# Substitutions in a minibinder against a phosphopantetheine-binding protein

The target was a phosphopantetheine-binding protein from Paracoccus.

Target sequence: MKQDDLLSFLRRTSGDETVGPDTPLFSTGLIDSVAMMDVIGYIETHGGIQMGTEDVTLENLDTAARMQTLVAARR

Starting binder: SKEEKIKKIIKDLKDSDINPDEKSLFKGIDEAVESDEDAVKDLLEAVENKDEKAFYELVVGILSDEDIEEMKDNLPTFARDFLYTLIIFLQ

Nothing was measured in a laboratory: all structures were computed, and every effect was judged from those predictions.

## 1. E22Y+Y84D

With E22Y+Y84D, the modelled complex seemed far more loosely bound. The binder's Tyr84 had lain against the target's Ile40, Met51, Gly52, Thr53 and Val56, forming two backbone hydrogen bonds. Aspartate kept only a hydrogen bond to Thr53 and contact with Val56, while the binder's new Tyr22 settled against target Met37. Putting a short, charged group on a largely nonpolar patch was the likelier cost, though the substitutions were not separated.

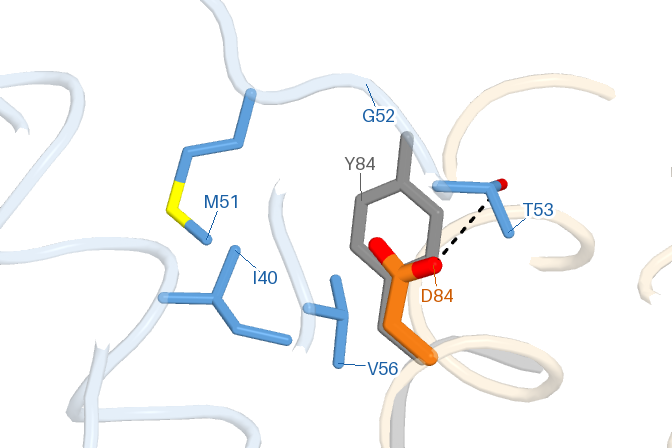
Y84D, with the old side chain in gray, the new one in orange, and the target's Ile40, Met51, Gly52, Thr53 and Val56 in blue. In every panel, a dashed line is a polar contact in that particular model; only those that persist from model to model count as bonds in the text.

## 2. D12V

D12V was predicted to be about neutral for binding, so the starting design remained the current lead. Aspartate and valine alike only grazed the target's Ser33 and Val34 from the binder's first helix. A hydrophobic side chain probably had too little surface within reach to help.

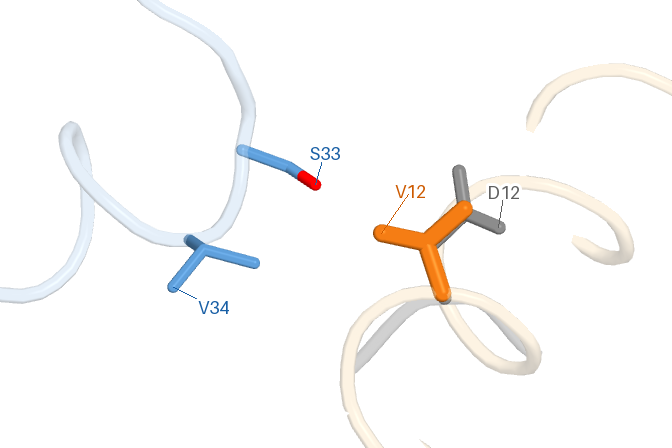
D12V beside the target's Ser33 and Val34.

## 3. K50Y+T85K

The K50Y+T85K variant lost a great deal of predicted affinity. The binder's Lys50 had touched target Thr53, and its Thr85 had rested against target Ser33 and Met36. The variant could not be placed reliably on the target, so its contacts offered no explanation, although a long, charged lysine might fit poorly where a compact threonine had sat.

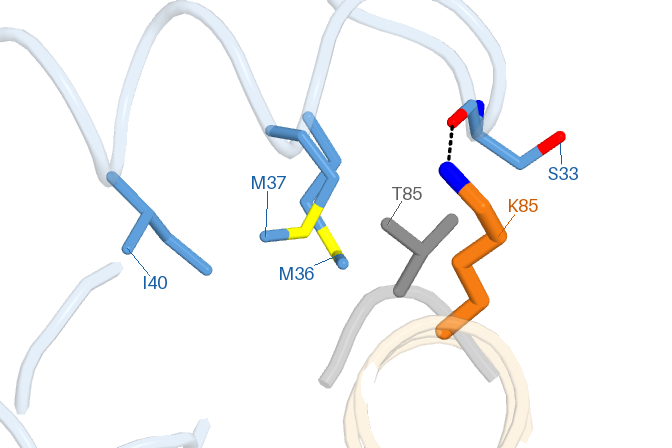
T85K with the target's Ser33, Met36, Met37 and Ile40.

## 4. F82W+F89W

F82W+F89W was expected to render the binder much less potent at binding. In the binder's sixth helix, Trp82 made fuller contact with target Met37 than phenylalanine had. Trp89 retained the target's Asp32, Ser33 and Met36 but lost its Phe26, and the binder's Asp81 left target Ile40. The bulkier rings may have disturbed how the helix sat, but neither could be blamed individually.

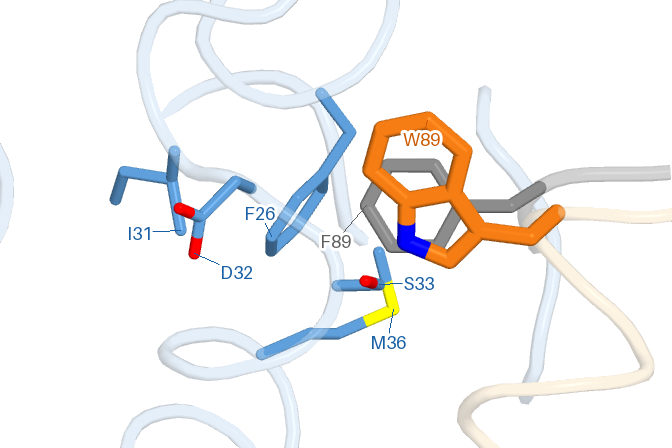
F89W with the target's Phe26, Ile31, Asp32, Ser33 and Met36.

## 5. R80W

The prediction was that R80W weakened binding. The binder's Arg80 had formed a salt bridge with target Glu44, whereas tryptophan merely brushed target Gln50. The binder's Tyr84 also lost its hydrogen bond to the target's Thr53 backbone, and its Ile88 lost target Phe26. These knock-on changes suggested that the large ring's cost extended along the helix.

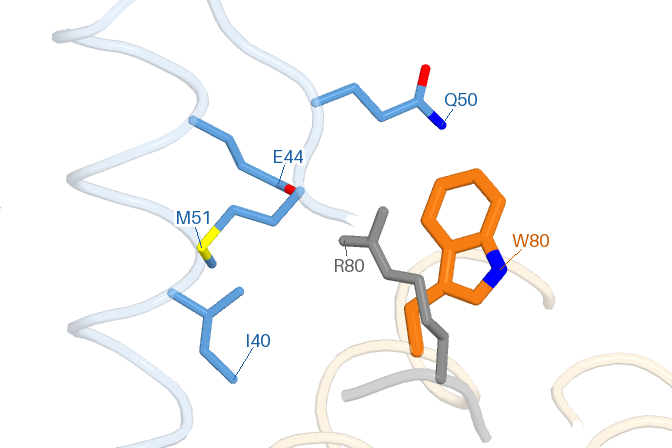
R80W near the target's Ile40, Glu44, Gln50 and Met51.

## 6. Y84L+I88F

With Y84L+I88F, the modelled complex seemed more tightly bound, and this variant became the current lead. The binder's Leu84 gave up tyrosine's backbone hydrogen bonds but stayed against the target's Ile40, Thr53 and Val56. Its Phe88 met the same target residues as isoleucine had: Phe26, Met36, Val56, Thr57, Leu58 and Leu61. An aromatic ring plausibly filled this hydrophobic pocket more completely, although the two substitutions shared the result.

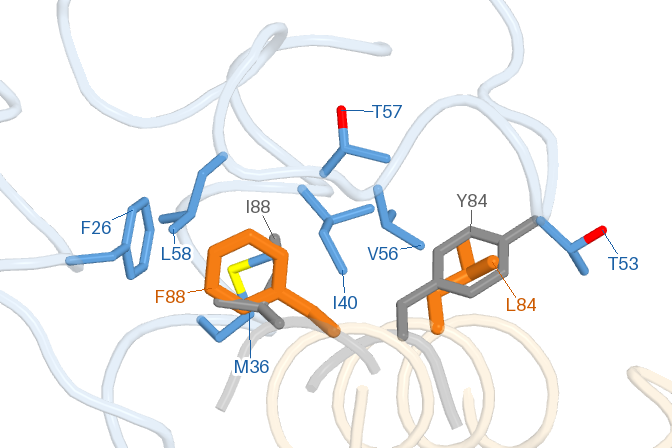
Y84L+I88F among the target's Phe26, Met36, Ile40, Thr53, Val56, Thr57 and Leu58.

## 7. I9E+R80S

Relative to the current lead, I9E+R80S was likely neutral for predicted binding and was not kept. The binder's Glu9 preserved isoleucine's contact with target Ser33 and added a hydrogen bond to it. Its Ser80 lost all of arginine's contacts with the target's Glu44, Gln50 and Met51 backbone. Either the changes offset each other or neither position contributed much.

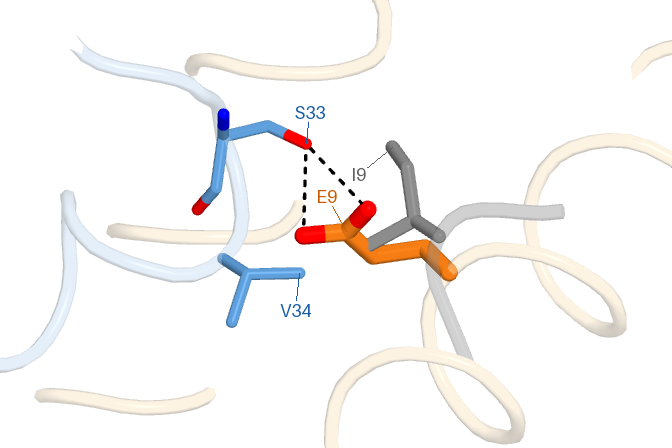
I9E beside the target's Ser33 and Val34.

## 8. F89S

The F89S variant roughly kept its predicted affinity, leaving the current lead in place. The binder's Phe89 had covered the target's Phe26, Asp32, Ser33 and Met36, while serine offered only a hydrogen bond to Ser33. That bond, with a new contact between binder Thr85 and target Met37, may have compensated for the missing ring.

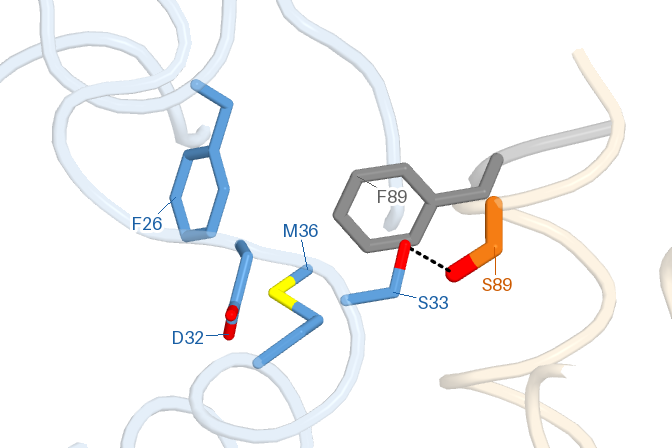
F89S with the target's Phe26, Asp32, Ser33 and Met36.

## 9. L84F+F89Q

L84F+F89Q was expected to make the binder far less potent at binding. The binder's Phe84 added the target's Met51 and Gly52 to leucine's contacts, but its Gln89 touched only target Ser33, and its Ile87 lost target Val56. Glutamine may have been too long and polar for a site that accepted serine, though a cost from Phe84 could not be excluded.

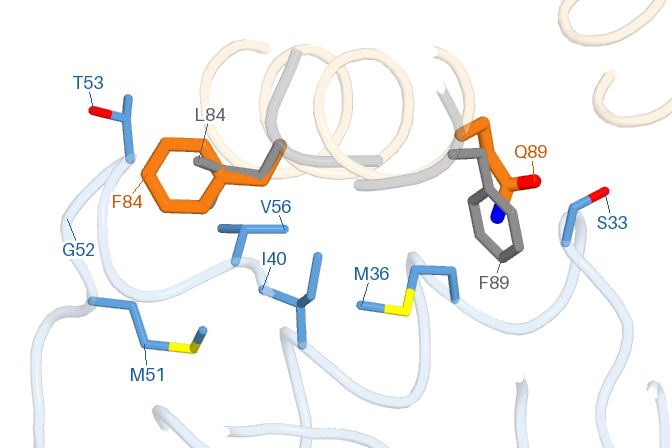
L84F+F89Q with the target's Ser33, Met36, Ile40, Met51, Gly52, Thr53 and Val56.

## 10. R80Q

According to the prediction, R80Q left binding essentially unchanged, and it was not adopted. Glutamine only skimmed the target's Met51 and Gly52, giving up the salt bridge to target Glu44 and the hydrogen bond to the Met51 backbone. The salt bridge therefore looked dispensable, and tryptophan's earlier penalty more likely came from its bulk.

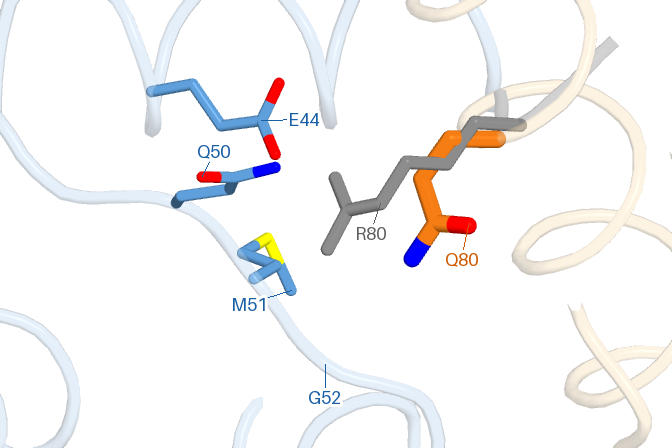
R80Q near the target's Glu44, Gln50, Met51 and Gly52.

## 11. D42N

With D42N, the modelled complex seemed about as tightly bound, and the current lead stood. Neither side chain, on the binder's third helix, made lasting contact with the target, so removing the charge presumably changed little at the interface.

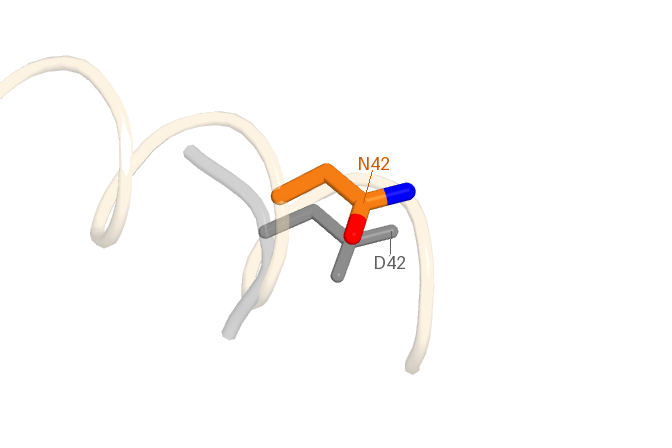
D42N, with no target residue close enough to be drawn.

## 12. L13N+A54K

L13N+A54K was predicted to be beneficial for binding and became the current lead. The binder's Asn13 touched target Val34, as leucine had, and its position 54 stayed clear of the target as either alanine or lysine. The contacts did not explain the gain or show which substitution produced it.

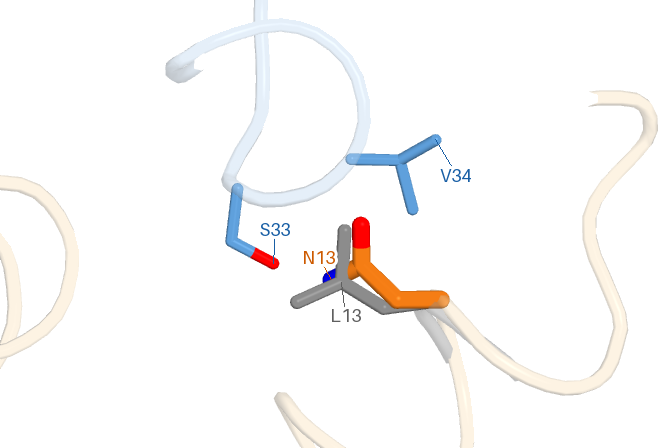
L13N beside the target's Ser33 and Val34.

## 13. F82Q+F88L

The F82Q+F88L variant lost predicted affinity. The binder's position 82 barely reached target Met37 before or after, and its Phe78 lost contact with that methionine. Its Leu88 stayed in the hydrophobic pocket but no longer reached target Leu61. This fitted a preference for a ring at position 88, though Gln82 may also have contributed.

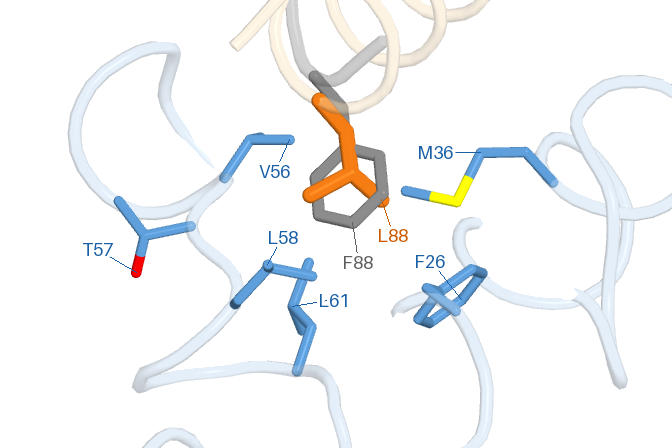
F88L among the target's Phe26, Met36, Val56, Thr57, Leu58 and Leu61.

## 14. F89R

F89R was expected to leave the binder much less potent at binding. Arginine formed a hydrogen bond to target Ser33 but lost phenylalanine's contacts with the target's Phe26, Asp32 and Met36. Serine had made a similar trade without penalty, so the likely problem was placing a long, charged side chain beside nonpolar residues.

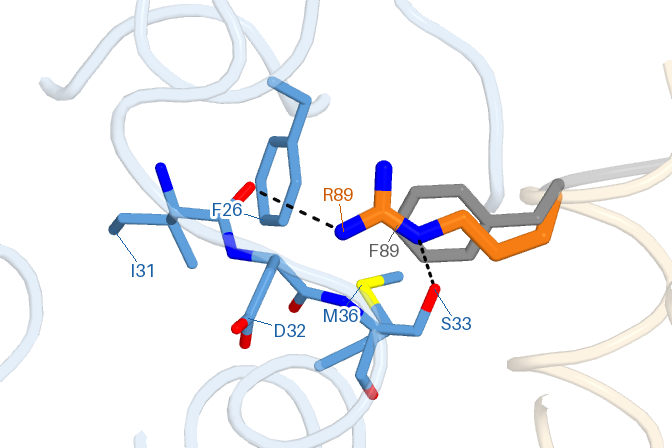
F89R with the target's Phe26, Ile31, Asp32, Ser33 and Met36.

## 15. L84Y

The prediction was that L84Y left binding about the same, so leucine stayed. The restored tyrosine reached the target's Met51 and Gly52 and formed a hydrogen bond to the Met51 backbone, while the binder's Arg80 lost its own bond there. With both residues acceptable at position 84, Phe88 looked the likelier source of the gain in variant 6.

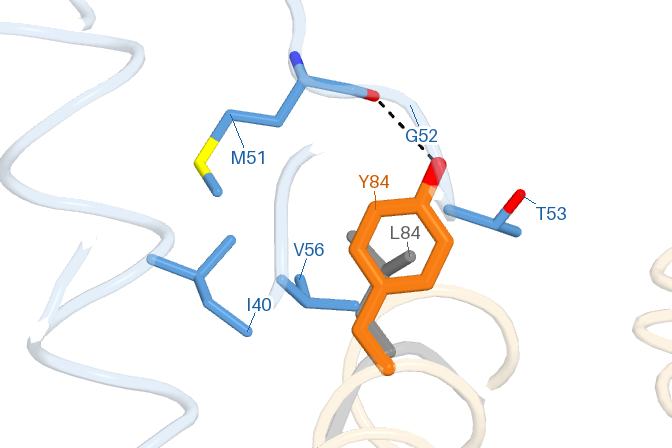
L84Y with the target's Ile40, Met51, Gly52, Thr53 and Val56.

## 16. D81Y

With D81Y, the modelled complex seemed more tightly bound, making this variant the current lead. The binder's Asp81 had touched target Met37 while holding its negative charge close to target Glu44. Tyrosine spread across the target's Met37, Ile40, Gly41 and Glu44 and formed a hydrogen bond with the glutamate. It probably helped both by removing repulsion and by covering more of the target's helix.

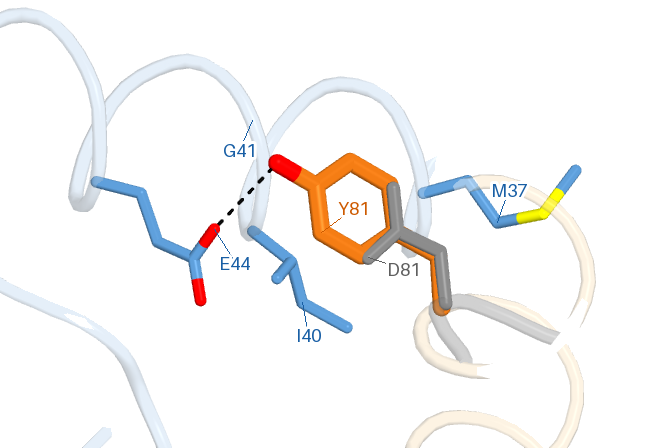
D81Y against the target's Met37, Ile40, Gly41 and Glu44.

## 17. T85K

Relative to the current lead, T85K was predicted to be strongly detrimental to binding. The binder's Thr85 had sat against target Met36. Lysine lost that contact and instead formed a hydrogen bond to the target's Val56 backbone, while binder Leu84 lost target Met51. The site apparently could not accommodate a long, charged side chain, which could also explain variant 3.

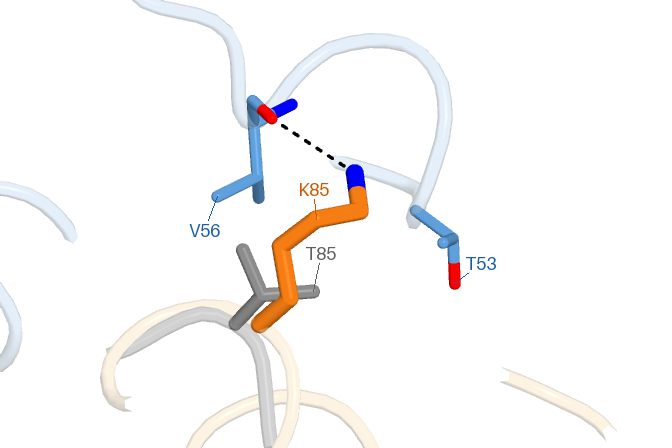
T85K near the target's Thr53 and Val56, with the old binder laid onto the new pose.

## 18. K50N+F78I

The K50N+F78I variant lost predicted affinity and was set aside. The binder's Asn50 still touched target Thr53 but lacked lysine's salt bridge to target Glu54. Its Ile78 scarcely reached target Met37, on which phenylalanine had rested, and its Glu22 lay near the like-charged target Asp38. Any of these changes could have contributed.

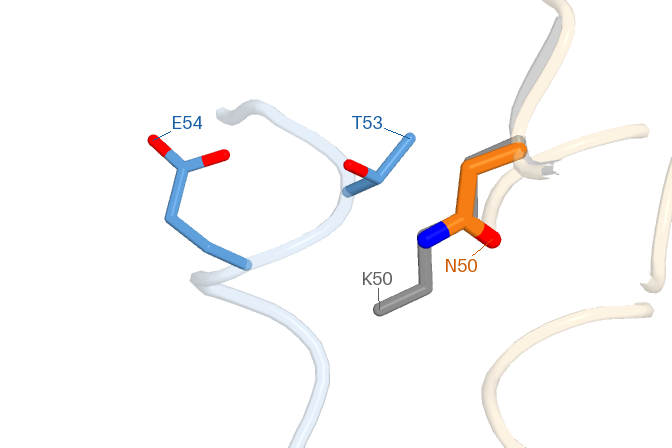
K50N beside the target's Thr53 and Glu54.

## The final design

The best design was variant 16, carrying L13N+A54K+D81Y+Y84L+I88F. It was predicted to bind far better than the starting design, with a confidently modelled interface.

Final binder: SKEEKIKKIIKDNKDSDINPDEKSLFKGIDEAVESDEDAVKDLLEAVENKDEKKFYELVVGILSDEDIEEMKDNLPTFARYFLLTLIFFLQ

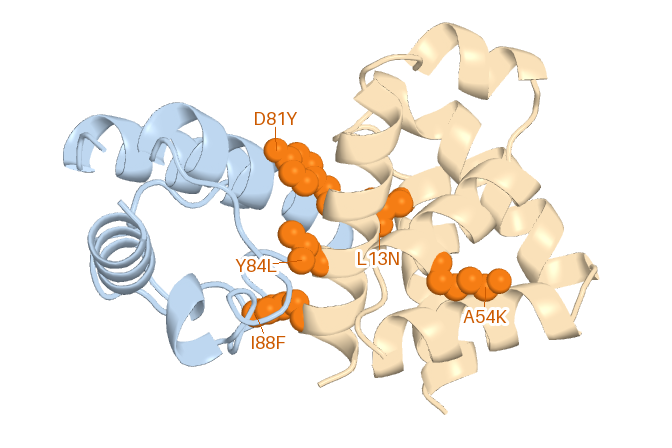
The final complex, with the target in pale blue, the binder in pale orange, and side chains that differ from the start as orange spheres.

## What this target wanted from a binder

The predictions favored an interface carried by the binder's sixth helix. They favored tyrosine at position 81, covering the target's Met37 and Ile40 and bonding to its Glu44, and leucine or tyrosine at 84, against the target's Ile40, Thr53 and Val56. Compact threonine suited position 85, beside target Met36. Phenylalanine appeared best at 88, in the pocket lined by the target's Phe26, Met36, Val56, Leu58 and Leu61, although that evidence came from paired substitutions. Position 89 accepted phenylalanine or serine.

Around this core, the binder's Lys50 and Phe78 seemed worth keeping, though they were changed only alongside other residues, while its Arg80 could give way to glutamine. The predictions argued against lysine at 85, arginine at 89, tryptophan at 80 and a negative charge at 81. Less certainly, they disfavored aspartate at 84 and tryptophan or glutamine at 89.